Design review of a nanobody against a DNA-binding protein from Nitrospirota

The target is a DNA-binding protein from Nitrospirota, with the sequence: MVETIENKQDREAMAVEEMKRASDELRSARVLYDNKLYFKSASSAYYAVYHSAKALLLLKGIAPKSHEGVERMFALHYIRSGEIEIQIGKTIGKLMKMREEADYYPEVPFEKNETLSAIKMATAFVRTARERIKEKNFT

The starting nanobody, numbered sequentially along its chain, is: QVQLVESGGGLVQSGDSLRLSCTASGRLSNFLYIGWYRQAPGKRRELVADIWFGDDKYYADSVKGRFTISRDNTKDTVYLQMNSLKPEDTAVYYCNAFDAELVNNYWGKGTQVTVSS

Modelled complex:
């Protein structure tokens, strides 16, 4: 289910709140990584991407209510349009799949290198989202 | 706001070494990563090397084995040791860092490295 947000000031306020959540998740991912809690660290990296994708969708007045909705609407409105580079845009699906596979195989340990890769992908995505939000607010 | 100041660029001959420094006005430990990009005239800016929290390092294939990135948190400075320089290493070298707390991407003003034959 996808809601639309028509008021521009509401969209921007909600996007700022989502970016704050993304920042908190990136910070958590680093702390968890430093403490060798790799599954939880990768999960936080995913949520950083999730919240920053929601922020970008809110700039277009789109508010999906599910993880799959966020991925689908982001692909439609940012990847297919060419507004976001395809490798950056694929981050949502990659991290969602990674997290789902870890849940399915809980006895298989989540490795340090996989987790660091997830954090790096999440960082690139969050940086891209922040830059685009700045562009919209500046104009 | 954080400022990044590069130094150590210059004109050298092929085969020479240079050491670039990037000093941050804030603490290096606040960044998820800090590192170096370079841009030659008419070309896109490319990642050369970066160092992440926990001292994880990345090098572009074109510089592996020749360049070494390191940091000194007590001086809030990151170094790029560039050995066996080639004319194709000629570029403006930029320091870049990312702070997750502010979700900010910082760039220095750049330092020129020129390698002659």
């Amino acid at each position: 289910m996808v809601e639309t947000i028509e008021n521009k000031q509401d969209r921007e306020a909600m996007a700022v709140e989502e970016m704050k959540r993304a920042s908190d998740e990136l910070r958590s991912a680093r702390v968890l990584y430093d403490n060798k809690l790799y599954f939880k660290s990768a999960s936080s990296a995913y949520y950083a991407v999730y919240h920053s994708a929601k922020a970008l969708l809110l700039l277009k007045g789109i508010a999906p209510k599910s993880h799959e909705g966020v991925e689908r609407m982001f692909a439609l409105h940012y990847i297919r349009s060419g507004e976001i580079e395809i490798q950056i845009g694929k981050t949502i699906g990659k991290l969602m799949k990674m997290r789902e596979e870890a849940d399915y195989y809980p006895e298989v340990p989540f490795e340090k290198n996989e987790t660091l890769s997830a954090i790096k992908m999440a960082t690139a995505f969050v940086r891209t989202a922040r830059e685009r939000i700045k562009e919209k607010n500046f104009t | 706001q954080v400022q990044l100041v590069e130094s150590g660029g210059g004109l050298v001959q092929s085969g020479d070494s240079l050491r670039l420094s990037c000093t941050a006005s804030g603490r290096l430990s606040n960044f998820l990563y800090i590192g170096w990009y370079r841009q030659a005239p008419g070309k896109r800016r490319e990642l050369v090397a970066d160092i992440w929290f926990g001292d994880d390092k990345y090098y572009a294939d074109s510089v592996k084995g020749r360049f070494t990135i390191s940091r000194d948190n007590t001086k809030d400075t990151v170094y790029l040791q560039m050995n066996s320089l080639k004319p194709e290493d000629t570029a403006v070298y930029y320091c870049n860092a990312f702070d997750a707390e502010l979700v900010n991407n910082y760039w220095g003003k750049g330092t020129q490295v020129t390698v002659s034959s």

All structures and binding outcomes here are predictions drawn from a modelled interface, and none is measured.

The first design makes the swaps Y33K and F53D in the starting nanobody, and predicted affinity is far lower. In the incumbent, the best design so far, binder Y33 in CDR1 rests on target T123 and hydrogen bonds to target R127, while F53 in CDR2 lies against target R30, Y33, L116 and I119. The variant cannot be placed reliably. A positive charge beside an arginine and a carboxylate on a largely nonpolar patch are both plausible causes.

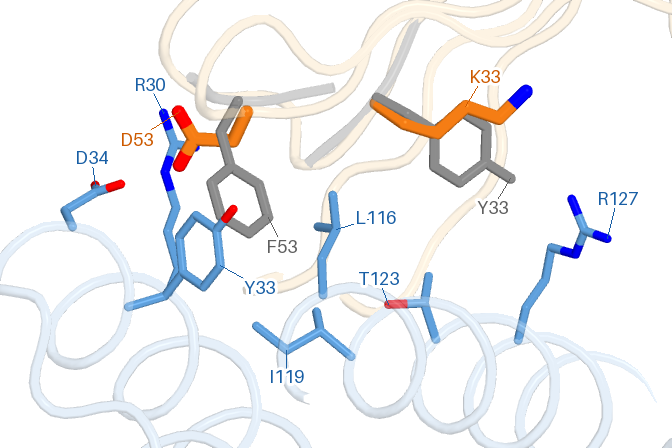
Binder swaps F53D and Y33K are laid onto the earlier pose, with old side chains gray, new ones orange, and target residues including R30, Y33, L116 and R127 blue. Throughout, dashed lines are the polar contacts of just the one model drawn; only those that persist from model to model count as bonds in the text.

The second design combines F53I, D56S, F98Y and E101H, and its predicted affinity is much lower. The swaps remove the ring at binder position 53 and the carboxylate that pairs with target K120. They also alter CDR3, where F98 meets target T123 and R127 and E101 meets target S23 and R27. No dependable binding mode emerges, so the cost cannot be assigned to one swap.

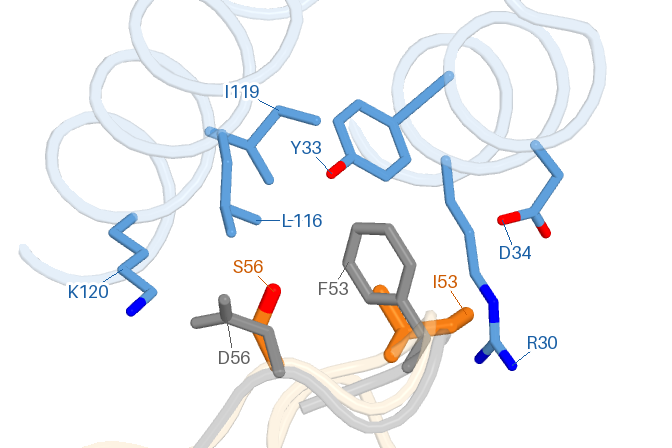
F53I and D56S are overlaid on the earlier pose beside target Y33, L116, I119 and K120.

The third design carries only N105D, in CDR3. Predicted affinity is higher, and it becomes the incumbent. The asparagine lies against target R127 and hydrogen bonds to target E131. The aspartate keeps the contact with R127 and adds a salt bridge, and binder Y37 gains a hydrogen bond to the same arginine. These gains appear to outweigh having a negative charge close to target E131.

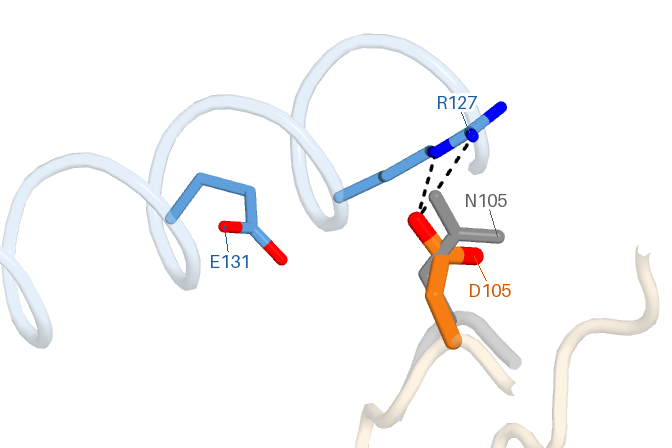
N105D is shown with target R127 and E131.

The fourth design adds F53W, D56P, F98I and A100V, and predicted affinity falls far below the incumbent's. The model finds no convincing pose. Tryptophan may be too large for the site that F53 occupies, and proline cannot replace the salt bridge from D56 to target K120. In CDR3, branched side chains replace both the ring against target T123 and the small alanine against target L26, either of which could spoil the fit.

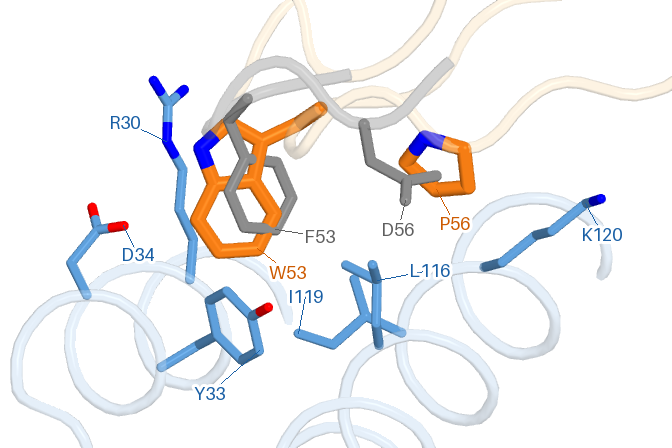
F53W and D56P appear with target R30, Y33, L116 and K120.

The fifth design pairs W52A with F53D, giving much lower predicted affinity. In the incumbent, W52 covers target K120 and T123, and F53 covers the neighbouring patch around target L116 and I119. The variant has no trustworthy placement. Stripping both rings from CDR2 probably removes much of the nonpolar surface it buries, although the share due to W52A is not isolated.

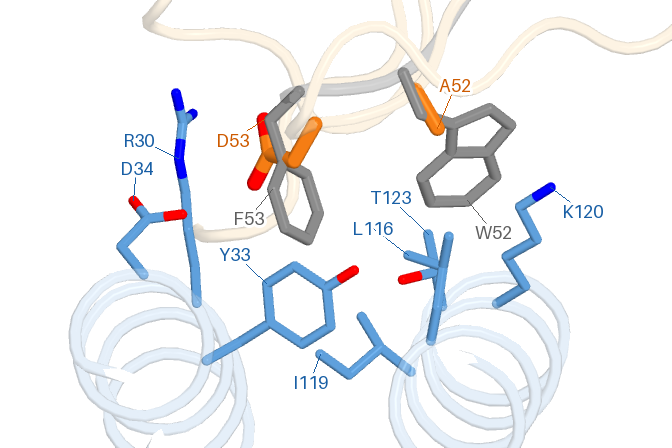
W52A and F53D are laid onto the earlier pose near target L116, I119, K120 and T123.

The sixth design makes F31A, L32V, E101I and L102V, and predicted affinity is lower. Binder position 31 loses its backbone hydrogen bond to target R30, and position 32 shifts from that arginine to target T123. I101 loses the backbone bond to target S23 and only grazes target R27, while position 102 has little contact either way. Binder Y33 and Y37 also lose their hydrogen bonds to target R127, though N96 gains one. The lost backbone bonds suggest that the swaps change how the loops sit.

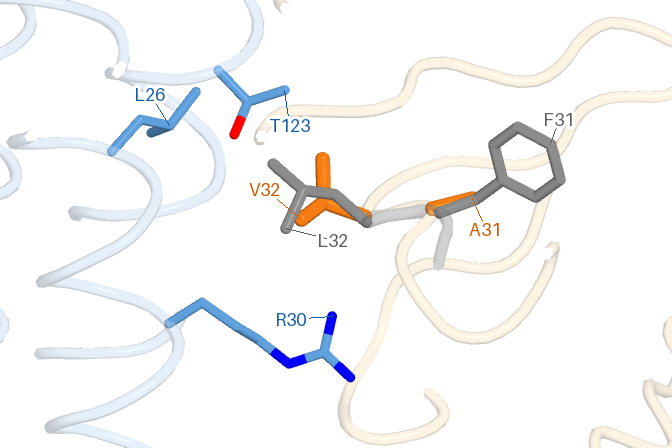
L32V and F31A are drawn with target L26, R30 and T123.

With F53N, D56E, A100Y and D105H, the seventh design has far lower predicted affinity. Its pose is too uncertain to give new contacts. The swaps put a small polar group where F53 covers target L116 and I119, lengthen the acid that pairs with target K120, bring a bulky ring toward target L26, and remove the negative charge facing target R127. Any of these could contribute.

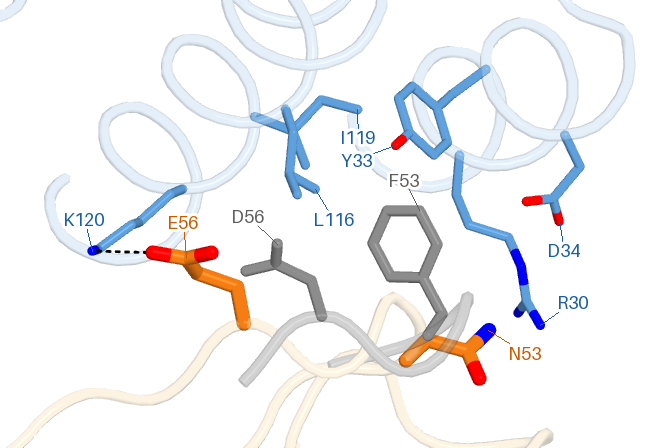
F53N and D56E are shown against target Y33, L116, I119 and K120.

The eighth design introduces L32M, F98I, A100P and N104T, and predicted affinity drops steeply. M32 reaches target L26 as well as R30, I98 still meets target T123 and R127, and position 104 stays at the fringe of target R130. P100 leaves target L26 for R30 and loses the backbone hydrogen bond to target S23. Binder Y33 and D56 also lose their packing on target T123 and L116, respectively. Proline's constrained backbone and the missing ring at position 98 are both reasonable suspects.

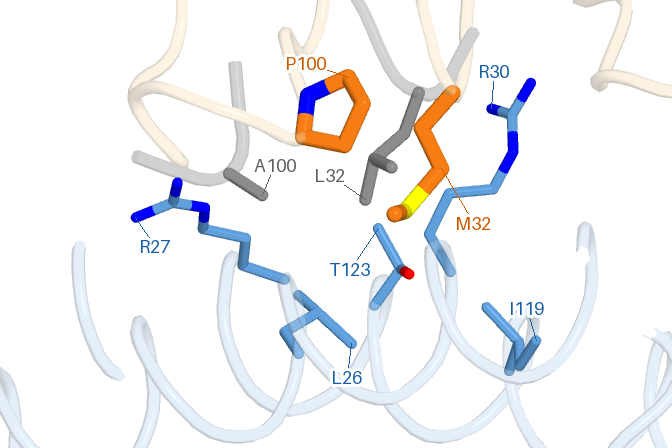
L32M and A100P appear with target L26, R27, R30 and T123.

The ninth design makes G54N and V103L. Predicted affinity rises, and both swaps join N105D in the incumbent. G54 in CDR2 has no lasting contact, whereas N54 hydrogen bonds to target Y33 and lies against that ring and target L116. In CDR3, the longer L103 keeps its packing on target S23 and R130 and extends to the nonpolar target residues M19 and V126, although its backbone bond to R130 goes. Both swaps widen the interface, and either could account for the gain.

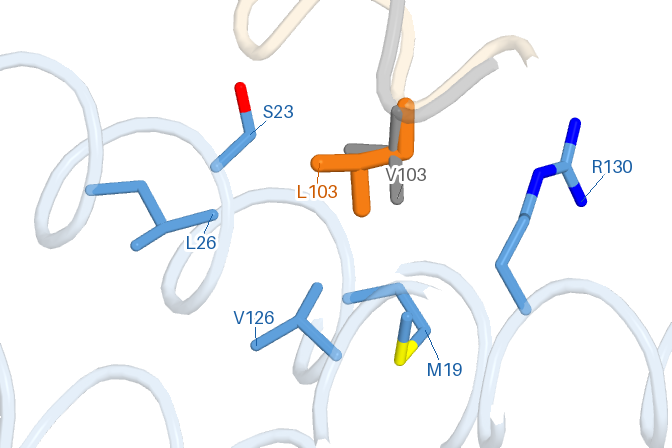
V103L is shown among target M19, S23, V126 and R130.

The tenth design tries Y33M with L103F, and predicted affinity is lower. F103 touches the same target residues as leucine and recovers the backbone bond to target R130. Binder M33 gives up the tyrosine's packing on target T123 and its hydrogen bond to target R127. The bonds from Y37 to target R127 and from E101 to target S23 also disappear, though N104 gains one to target R130. The cost could come from the methionine or from the larger ring displacing CDR3.

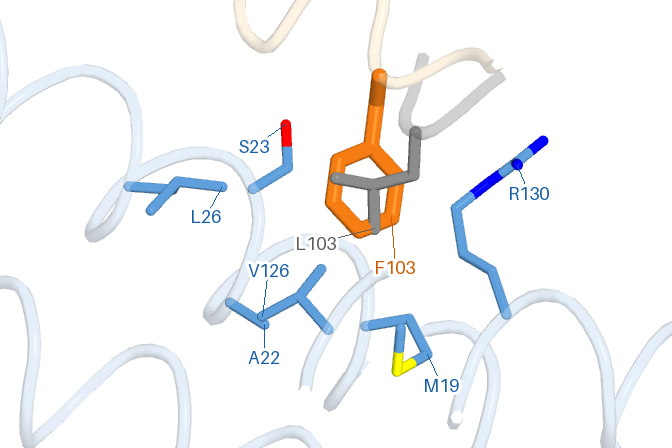
L103F is drawn with target M19, A22, S23, V126 and R130.

The eleventh design combines W52E, N96W, F98T and A100P, and predicted affinity is far lower. No reliable complex is obtained. The rings of W52 and F98, both of which lean on target T123, give way to smaller polar groups. A large tryptophan arrives where N96 only brushes target R127, and proline constrains the backbone that bonds to target S23. Lost packing and a distorted CDR3 are both possible.

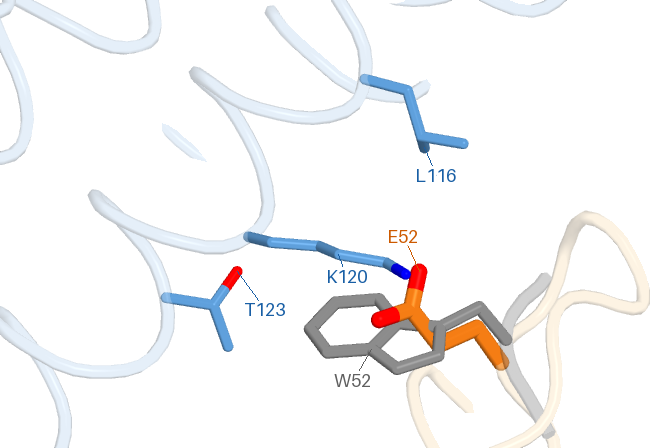
W52E appears beside target L116, K120 and T123.

The twelfth design has the single swap D105W, which lowers predicted affinity. Tryptophan lies against target R127 and E131 and removes the clash of like charges, but it cannot form the salt bridge. CDR1 loosens too, losing the F31 backbone bond to target R30 and its packing on target T123. Charge pairing seems more useful at binder position 105 than added surface.

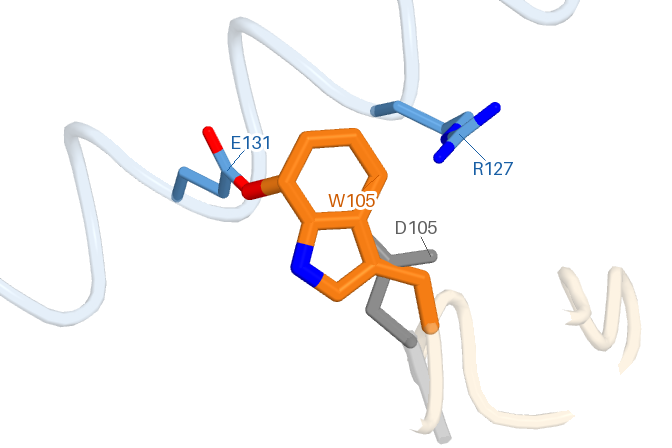
D105W is shown with target R127 and E131.

The thirteenth design makes N104E alone. Predicted affinity is essentially unchanged, and the incumbent stays. The asparagine's hydrogen bond to target K134 is replaced by salt bridges to target R130 and K134. The contacts look better than the outcome, perhaps because exposed charges give up about as much in hydration as they gain by pairing.

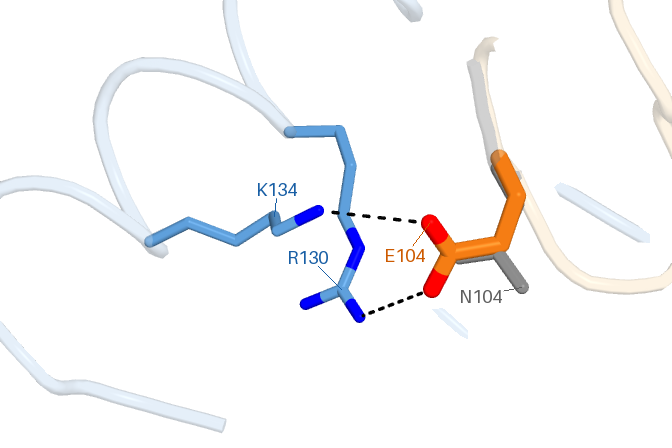
N104E is drawn with target R130 and K134.

In the fourteenth design, the swap is F98L, and predicted affinity is much lower. Phenylalanine lies against target T123 and R127, while leucine only skims T123. Nearby, binder A100 loses both its backbone bond to target S23 and its contact with target L26, and new contacts from L102 and L103 do not make up the difference. Since leucine is also hydrophobic, the ring's size and flat shape probably matter, both for packing and for positioning CDR3.

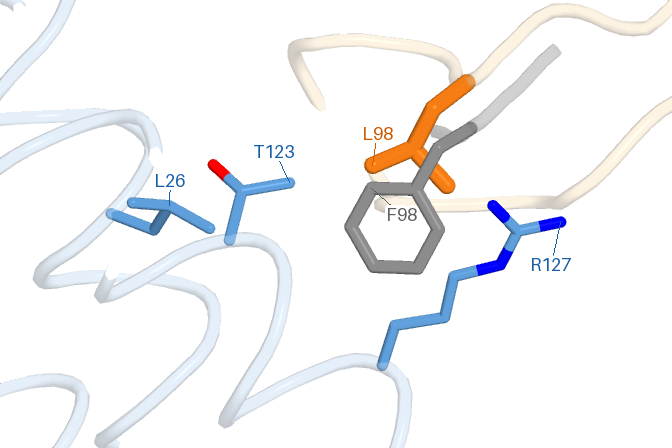
F98L appears with target L26, T123 and R127.

The fifteenth design carries A100Q, and predicted affinity comes out lower. Q100 keeps the backbone hydrogen bond to target S23 but loses alanine's contact with target L26, and its neighbour E101 comes away from target R27. A small methyl group appears to fit against this helix better than a long polar side chain.

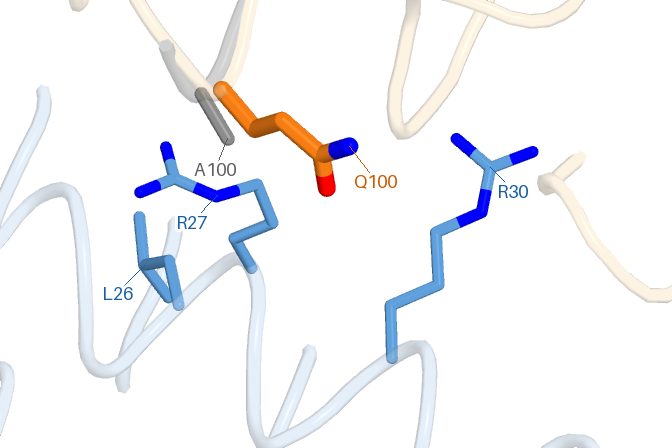
A100Q is shown next to target L26, R27 and R30.

The sixteenth design combines N30D, L32M, Y33V and N104E. Predicted affinity is higher, and all four swaps pass into the incumbent. Binder position 30 remains marginal to target R30, while M32 keeps its contact with that arginine and trades target T123 for L26. V33 gives up the tyrosine's packing and hydrogen bond, and Y37 loses its bond to target R127, so binder Y33 is evidently replaceable in this setting. E104 forms salt bridges with target R130 and K134, L103 regains its backbone bond to R130, and D105 no longer sits close to target E131. No single swap can take the credit, and N104E makes no clear difference alone.

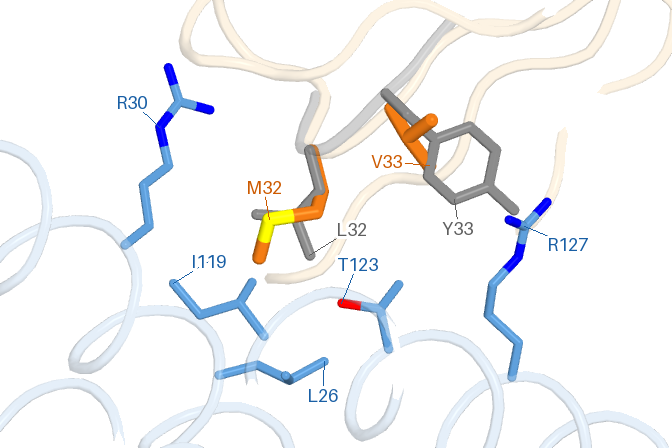
L32M and Y33V are drawn with target L26, R30, T123 and R127.

The seventeenth design makes F31Q, and predicted affinity is far lower. Q31 touches target R30, but the backbone hydrogen bonds to that arginine from binder positions 29 and 31 are lost. M32 leaves target L26 and F53 leaves target D34. Y37 recovers its bond to target R127, while D105 again approaches target E131. Because F31 bonds to the target through its backbone, its ring probably serves to hold CDR1 in shape.

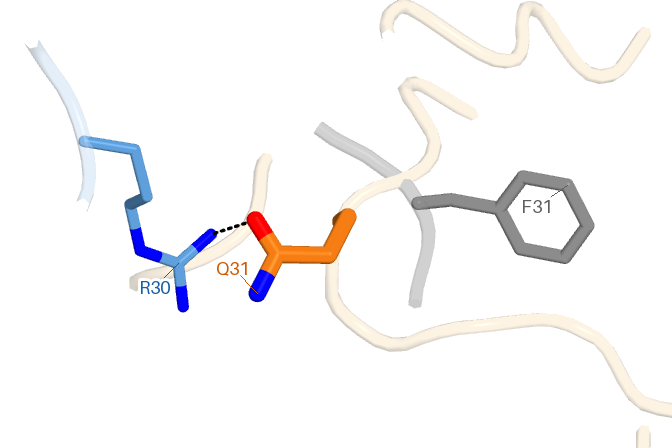
F31Q is shown with target R30.

The best design overall is the sixteenth, which carries N30D, L32M, Y33V, G54N, V103L, N104E and D105 in place of the original N105. Its predicted affinity is far higher than that of the starting nanobody, and its interface is modelled with confidence.

Its sequence is: QVQLVESGGGLVQSGDSLRLSCTASGRLSDFMVIGWYRQAPGKRRELVADIWFNDDKYYADSVKGRFTISRDNTKDTVYLQMNSLKPEDTAVYYCNAFDAELLEDYWGKGTQVTVSS

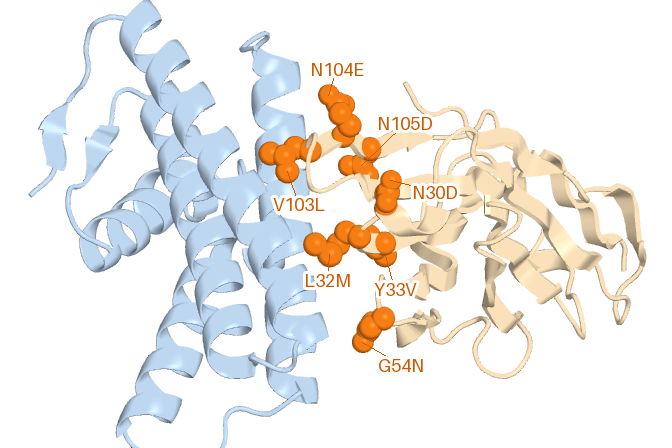
The whole final complex is shown with the target pale blue, the binder pale orange, and side chains that differ from the start as orange spheres.

The predictions favor a binder that sets aromatic rings against the target's helices: F98 on target T123 and R127, W52 on target K120 and T123, and F53 on the patch around target Y33, L116 and I119. A single swap supports F98 directly, whereas W52 and F53 change only alongside other positions. CDR1 does best with F31 retained and its backbone bonded to target R30. In CDR3, the preference is for a small alanine at position 100 against target L26 and an aspartate at 105 facing target R127. Leucine at 103, reaching target M19 and V126, and asparagine at 54, bonding to target Y33, are favored as a pair, and D30, M32, V33 and E104 are favored as a group.

The same predictions argue against replacing the rings at binder positions 31, 52, 53 and 98, putting a larger residue or proline at 100, or giving up the acid at 105. Swaps that disturb the backbone hydrogen bonds to target S23 and R30 consistently go with lower predicted affinity, and a new salt bridge does not by itself ensure a gain.